The target was the lactose-specific EIIA component of the sugar-importing phosphotransferase system (PTS) of Clostridium sp. CAG:1024. Its binding site comprised two helices and their connecting loop, with methionines, leucines and phenylalanines lying among polar and charged residues.

Target sequence: MESTKCMSEEELELVCMEVISNAGEGRAHVYTALDLYLGGEREKAKKELETADGYLQAAHDAQFTKLMAYQLEGGEIKFQLIILHAMDLLMVASAERDMLKHVVMASIKE

Starting minibinder, 81 residues: MSLENVVLMFLFITQDADIFSFSKGDELSEEDKKKHEELYDKVISLFEEVMELGDNASEELLEEYRNAAKELHDFIKEREQ

The predicted pose of the binder on its target:
């Protein structure tokens, strides 16, 4: 069955806001982890990064399960700039988390 | 599938793959690294073919592209911890 359905602009904005909210929360925890690390609290920084990981995973899952999976099932998504903003925030937050995680884990392994 | 959505899917799946590669790439076996590269290259190749043909891209080609993107995603999902 071929069907050309298109996600409403309202639904698209809600999904993008879900990605933005979760990525932003994850990013806030990454910065908290950085402060903990700089204050010498390495195990607390590691724990905070694990919390950040949960939020970043939720953002990633929302983007896939609600946007790409929709396309895989035959749905269409009209381009909007908020999509790029959501993707940018997720990528930046993920990179910041990965970099700090590498630093924190190296400091524990010595 | 419109060309606009072909591009959007490409952006989604390549971001997914790039995040995975940076985060988990060094932990993969040599076999898995090679498979990831093959799946990624397949998506790129089909994307380029679709974009070159534009409105002339067949539904069969578009299905191949969608399936390649899904295969890459499934590979990544199975290996996330």
């Amino acid at each position: 069955m071929e069907s050309t359905k298109c996600m409403s602009e309202e639904e698209l904005e809600l999904v993008c806001m879900e990605v933005i909210s979760n990525a932003g929360e994850g990013r806030a925890h990454v910065y908290t982890a950085l402060d903990l690390y700089l204050g010498g609290e390495r195990e607390k920084a590691k724990k905070e990064l694990e919390t950040a990981d949960g939020y970043l995973q939720a953002a990633h899952d929302a983007q896939f399960t609600k946007l790409m999976a929709y396309q895989l099932e035959g749905g269409e998504i009209k381009f909007q700039l908020i999509i790029l903003h959501a993707m940018d925030l997720l990528m930046v937050a993920s990179a910041e988390r990965d970099m700090l995680k590498h630093v924190v884990m190296a400091s524990i392994k010595e | 599938m419109s060309l606009e959505n072909v591009v959007l899917m490409f952006l989604f799946i390549t971001q997914d793959a790039d995040i995975f590669s940076f985060s988990k790439g060094d932990e993969l076996s040599e076999e898995d690294k090679k498979k990831h590269e093959e799946l990624y290259d397949k998506v790129i190749s089909l994307f380029e073919e679709v974009m070159e043909l534009g409105d002339n891209a067949s539904e069969e080609l578009l299905e191949e592209y969608r399936n390649a993107a899904k295969e890459l995603h499934d590979f990544i999902k199975e290996r996330e911890q």

The binder's first helix supplied most of the starting contacts, and its third helix added a few. All structures and changes in binding were computed, and none was measured experimentally. Each variant was compared with its parent, the best design up to that point.

## Variant 1: Q15N/I19V

Q15N/I19V was predicted to bind far better than the starting design. Both first-helix side chains became shorter. N15 kept the hydrogen bonds to target Q63 and the M87 backbone, while V19 added target H60 and L90 to the existing contacts with M91 and S94. Less bulk may have let the helix sit closer. This variant became the parent.

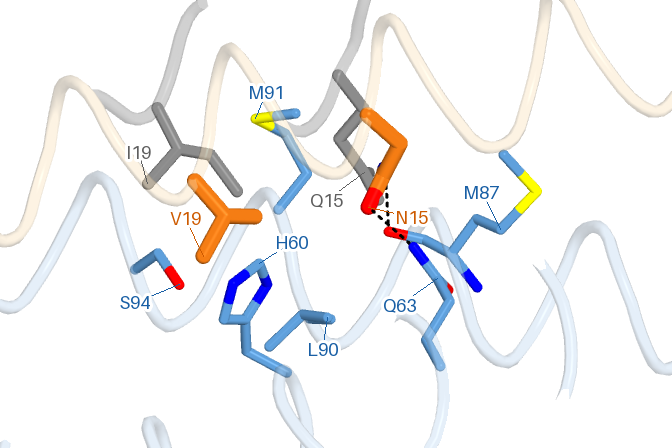
Q15N/I19V beside target H60, Q63, M87, L90, M91 and S94, with old side chains gray, new ones orange and target residues blue. The close-ups each come from a single predicted structure, whose polar contacts are dashed; the text follows the consensus of the predictions, so the two can differ.

## Variant 2: D26E/K77S

With D26E/K77S, the modelled interaction became much weaker. Binder D26 had formed a salt bridge with target K101 and a hydrogen bond with H102, while K77, in the third helix, had rested against target F64. Neither replacement made a steady contact, so either loss could have mattered.

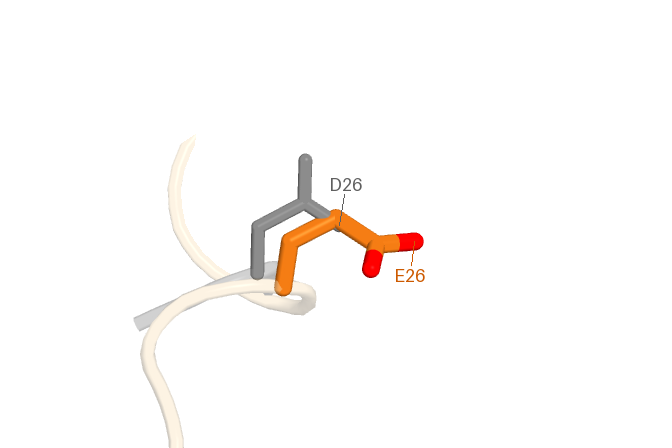
D26E, with the old binder superimposed on the new pose and no target residue near enough to draw.

## Variant 3: S23L/K70R

S23L/K70R improved predicted binding. Near the end of the first helix, S23 had only grazed target R97, whereas the larger, nonpolar leucine lay against both L56 and R97. In the third helix, R70 retained contact with target L72 and added a hydrogen bond to its backbone. Either could have helped, and both were carried forward.

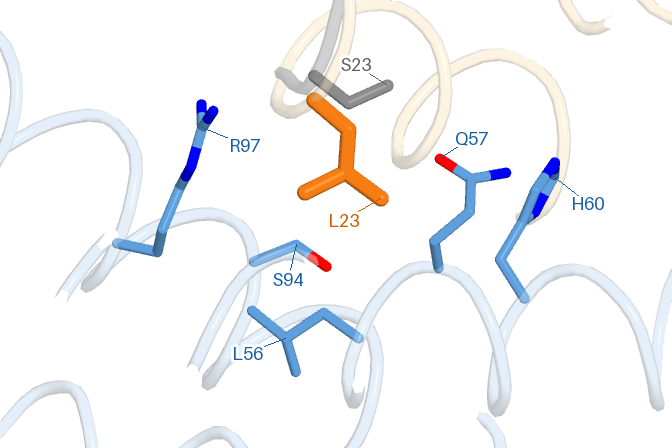
S23L among target L56, Q57, H60, S94 and R97.

## Variant 4: L23R/E80Q

L23R/E80Q was predicted to bind far worse than the new parent. R23 gave up leucine's packing and placed a positive charge near target R97, probably causing repulsion. In the third helix, Q80 lost the hydrogen bonds that glutamate had made to target Q57 and H60.

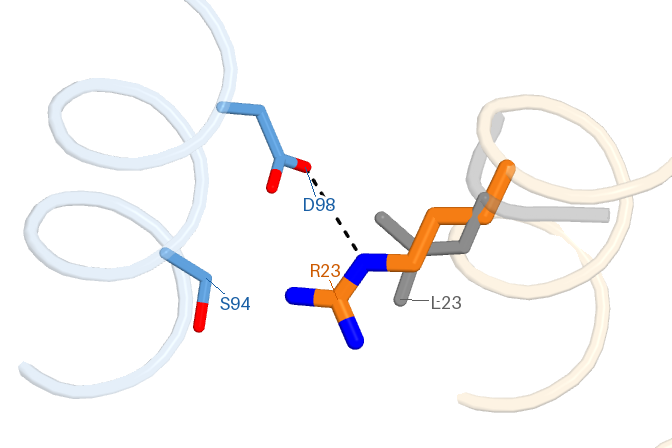
L23R near target S94 and D98, with the old binder superimposed on the new pose.

## Variant 5: D16G/E80R

D16G/E80R left predicted binding about the same. R80 exchanged hydrogen bonds to target Q57 and H60 for contact with F64 and a salt bridge to D61. G16 made a backbone hydrogen bond to target H60 but lost aspartate's contacts with Q63 and F64. Gains and losses may have cancelled, and the parent was retained.

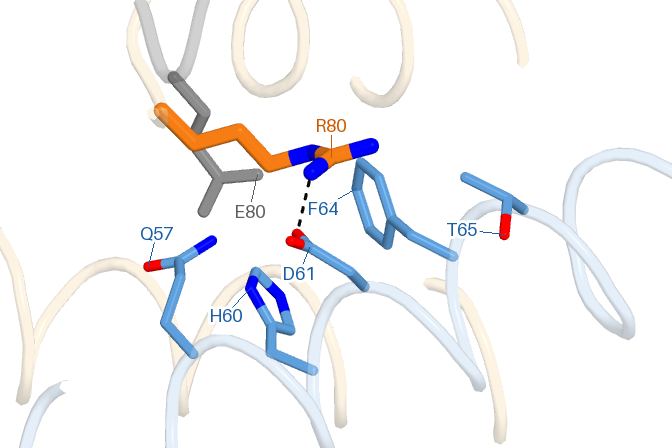
E80R beside target Q57, H60, D61, F64 and T65.

## Variant 6: L11M/V19W

The modelled interaction weakened sharply with L11M/V19W. M11 kept contact with target M87 and added L84, but W19 traded target L90 and M91 for S94 and A95. The large indole ring probably could not occupy the space that suited valine.

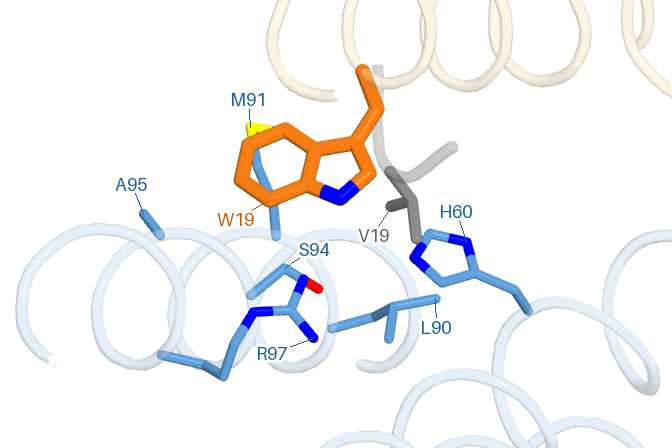
V19W among target H60, L90, M91, S94, A95 and R97.

## Variant 7: M1F/L23F

M1F/L23F was predicted to bind worse. The binder's first residue still only brushed target E76. F23 kept leucine's partners and added target D53, Q57 and S94, while binder E80 lost its hydrogen bond to Q57. The added neighbours were polar and may have been poor partners for a phenyl ring.

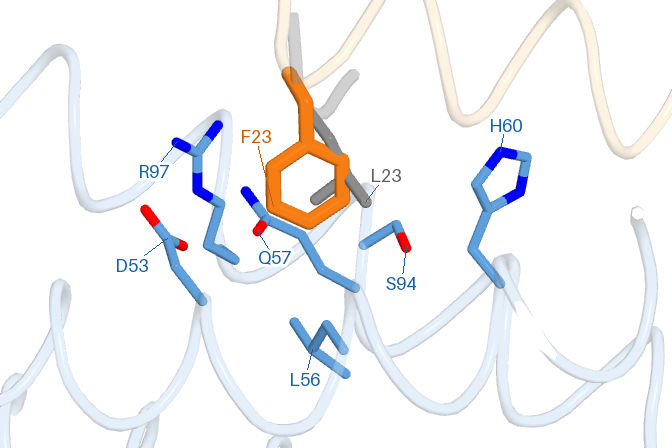
L23F with target D53, L56, Q57, H60, S94 and R97.

## Variant 8: F12W/R66S

Predicted binding fell steeply with F12W/R66S. At the centre of the interface, W12 touched the same target residues as phenylalanine, including L67, M68 and M87. In the third helix, S66 lost arginine's hydrogen bond to the target Q71 backbone. Crowding by tryptophan was possible, but the contacts alone did not explain so large a drop.

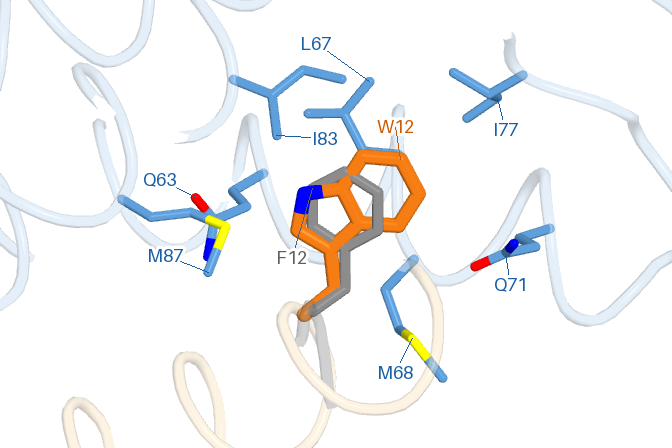
F12W surrounded by target Q63, L67, M68, Q71, I77, I83 and M87.

## Variant 9: M9L/F22Y

M9L/F22Y weakened the modelled interaction. Both first-helix positions kept their partners, and L9 added target L72. Elsewhere, binder R66 lost its bond to target Q71 and binder K77 left target F64, although new hydrogen bonds also formed. These mixed changes offered no clear cause.

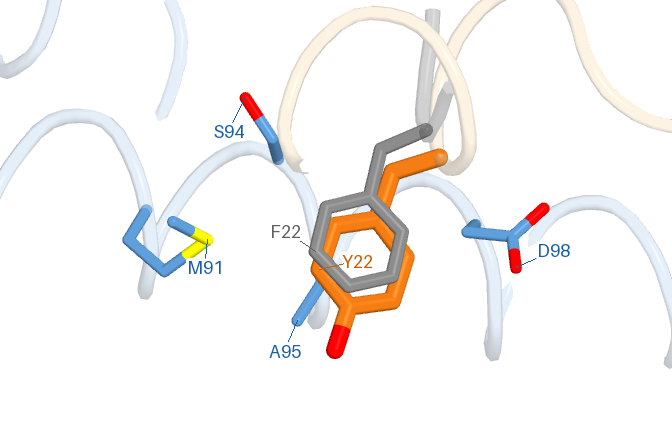
F22Y against target M91, S94, A95 and D98.

## Variant 10: L8Y/F22D

L8Y/F22D was expected to bind much worse. Y8 added contacts along the target loop, including a hydrogen bond to the F79 backbone. D22, however, lost phenylalanine's packing with target M91 and A95 and brought a negative charge beside D98, a plausible source of the penalty.

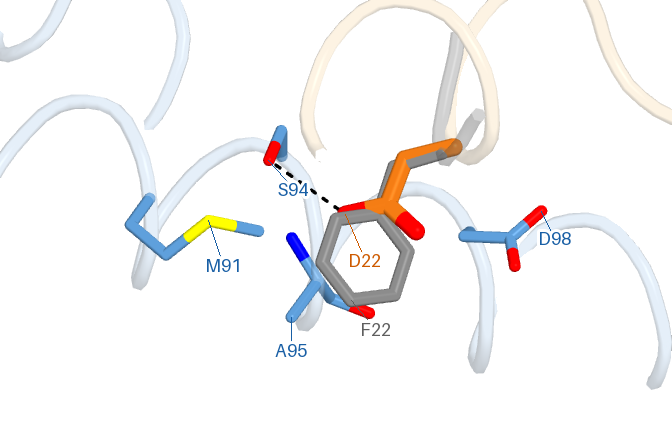
F22D beside target M91, S94, A95 and D98.

## Variant 11: L8F/H73L

With L8F/H73L, predicted binding was far weaker. F8 kept contact with target F79 but lost I77. In the third helix, L73 no longer reached target M68 and lost histidine's hydrogen bond to the F64 backbone, which a leucine side chain cannot make. The fit of both helices may have suffered.

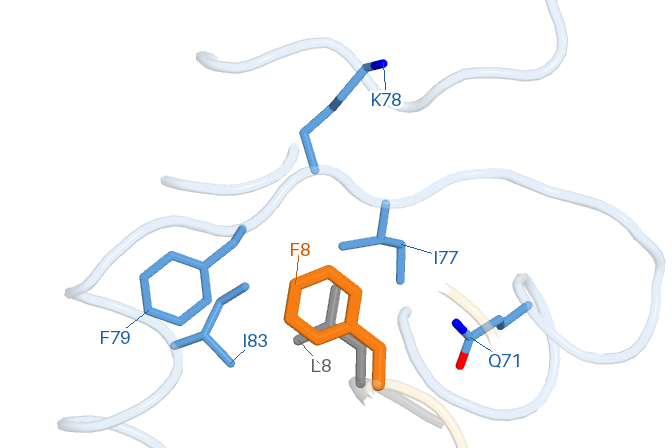
L8F near target Q71, I77, K78, F79 and I83.

## Variant 12: S2D/F12P

S2D/F12P greatly weakened the modelled interaction. D2 lost only a marginal contact with target E76, but P12 lost target Q63, Q71, I77 and I83. Proline lacks the amide hydrogen needed within a helix and may have distorted this one, consistent with binder N5 losing its bonds to target Q71.

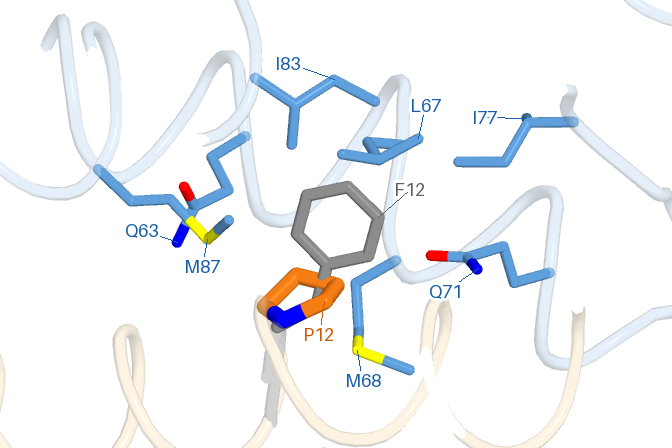
F12P with target Q63, L67, M68, Q71, I77, I83 and M87.

## Variant 13: L8Q/D26T

L8Q/D26T was predicted to bind far worse. T26 removed a like charge near target D98, and Q8 formed hydrogen bonds to target Q71 and the I77 backbone. However, binder positions 4 and 8 both lost contact with target F79, suggesting that the new polar bonds could not replace the original hold on the loop.

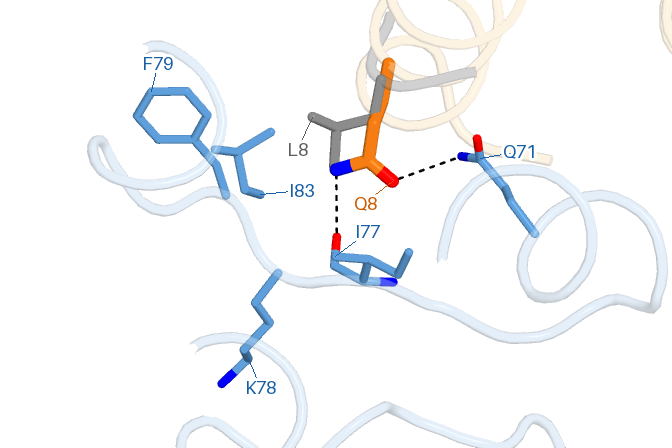
L8Q beside target Q71, I77, K78, F79 and I83.

## Variant 14: E4K/R66D

The charge reversals E4K/R66D reduced predicted binding. Binder E4 had bonded to the backbone of target F79, and R66 to that of Q71, and both bonds disappeared. Unlike glutamate, a charged lysine side chain cannot accept a hydrogen bond, which may explain why K4 found no steady partner.

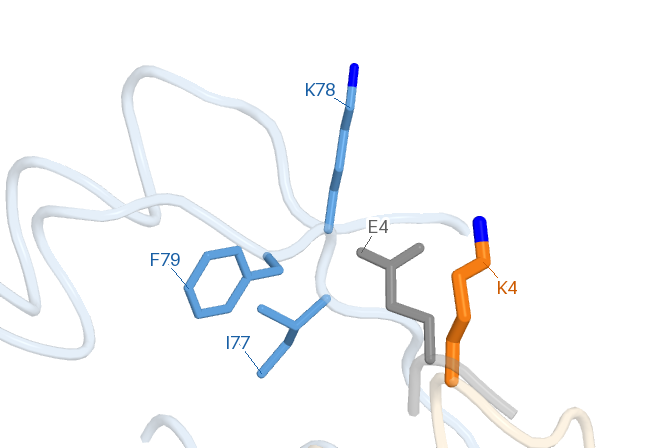
E4K near target I77, K78 and F79.

## Variant 15: F12H/V19A

The modelled interaction was much weaker with F12H/V19A. H12 gained a hydrogen bond to target Q71 but lost I77 and I83, while the smaller A19 fell short of target M91. Burying a polar ring among nonpolar residues and thinning the packing at position 19 could both have been costly.

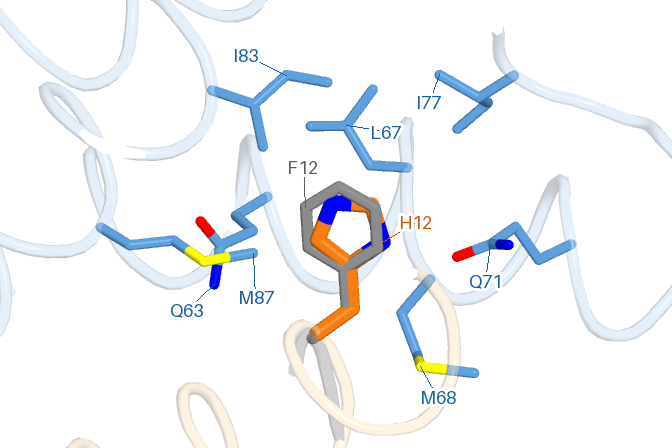
F12H among target Q63, L67, M68, Q71, I77, I83 and M87.

## Variant 16: E4L/I13P

E4L/I13P caused a large drop in predicted binding. Nonpolar L4 could not keep the hydrogen bond to the target F79 backbone. P13 still touched target M68, but binder N15 and D16 lost bonds to target M87 and Q63, respectively, suggesting that proline had disturbed the helix.

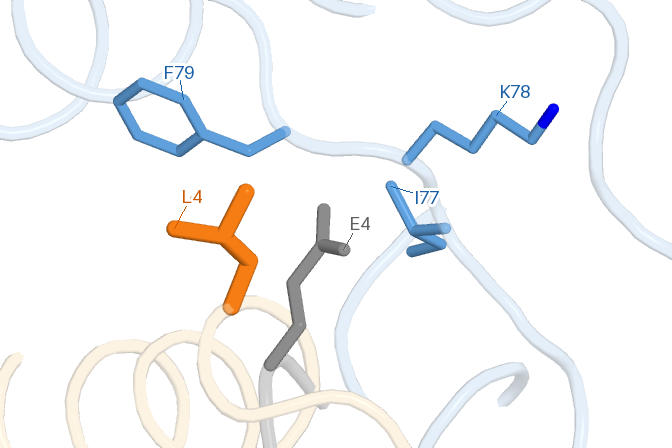
E4L beside target I77, K78 and F79.

## Variant 17: F12L/R66K

F12L/R66K was predicted to bind better and was kept. L12 retained target Q63, L67, M68 and M87 but released Q71, I77 and I83. Binder L8 now reached Q71 and I83, and binder M9 reached target L72, perhaps because the smaller residue let its neighbours settle in. K66 preserved the positive charge but lost the hydrogen bond to target Q71, so that bond appeared dispensable.

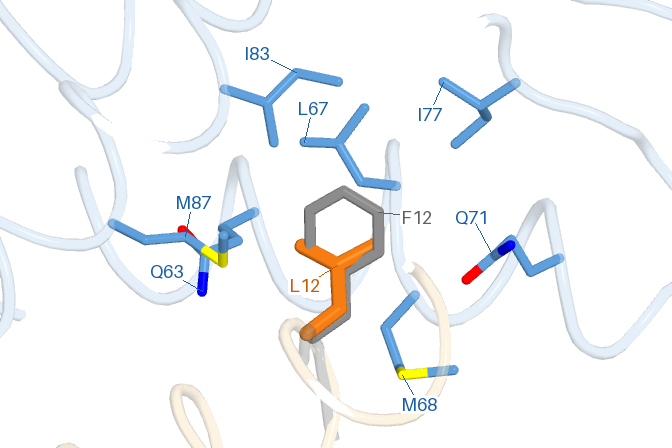
F12L surrounded by target Q63, L67, M68, Q71, I77, I83 and M87.

## The resulting design

The best design combined F12L/Q15N/I19V/S23L/R66K/K70R. It had a confidently modelled interface and was predicted to bind far better than the starting binder.

Final sequence: MSLENVVLMFLLITNDADVFSFLKGDELSEEDKKKHEELYDKVISLFEEVMELGDNASEELLEEYKNAARELHDFIKEREQ

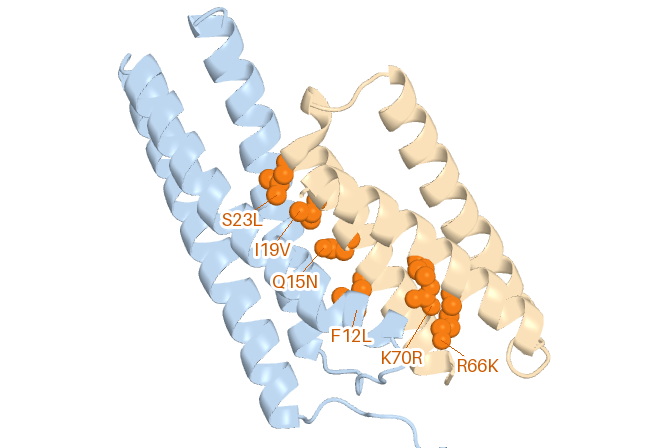
The final complex, with the target pale blue, the binder pale orange and side chains that differ from the start as orange spheres.

The predictions favored a first helix with moderately sized aliphatic side chains: L8 against target I77 and F79, L12 against L67, M68 and M87, V19 against L90 and M91, and L23 against L56. Binder F22 covered target M91 and A95. Hydrogen bonds ran from binder E4 and N5 to the target loop, and from N15 and D16 to target Q63. On the third helix, R70 engaged target L72, H73 and K77 met F64, and E80 bonded to Q57 and H60.

Because mutations came in pairs, individual preferences remained inferences. The predictions disfavored variants with proline in the first helix, larger aromatic rings at positions 8, 12, 19 or 23, polar replacements on the hydrophobic face, or new like charges beside target R97 and D98. Overall, they favored a close fit over added bulk.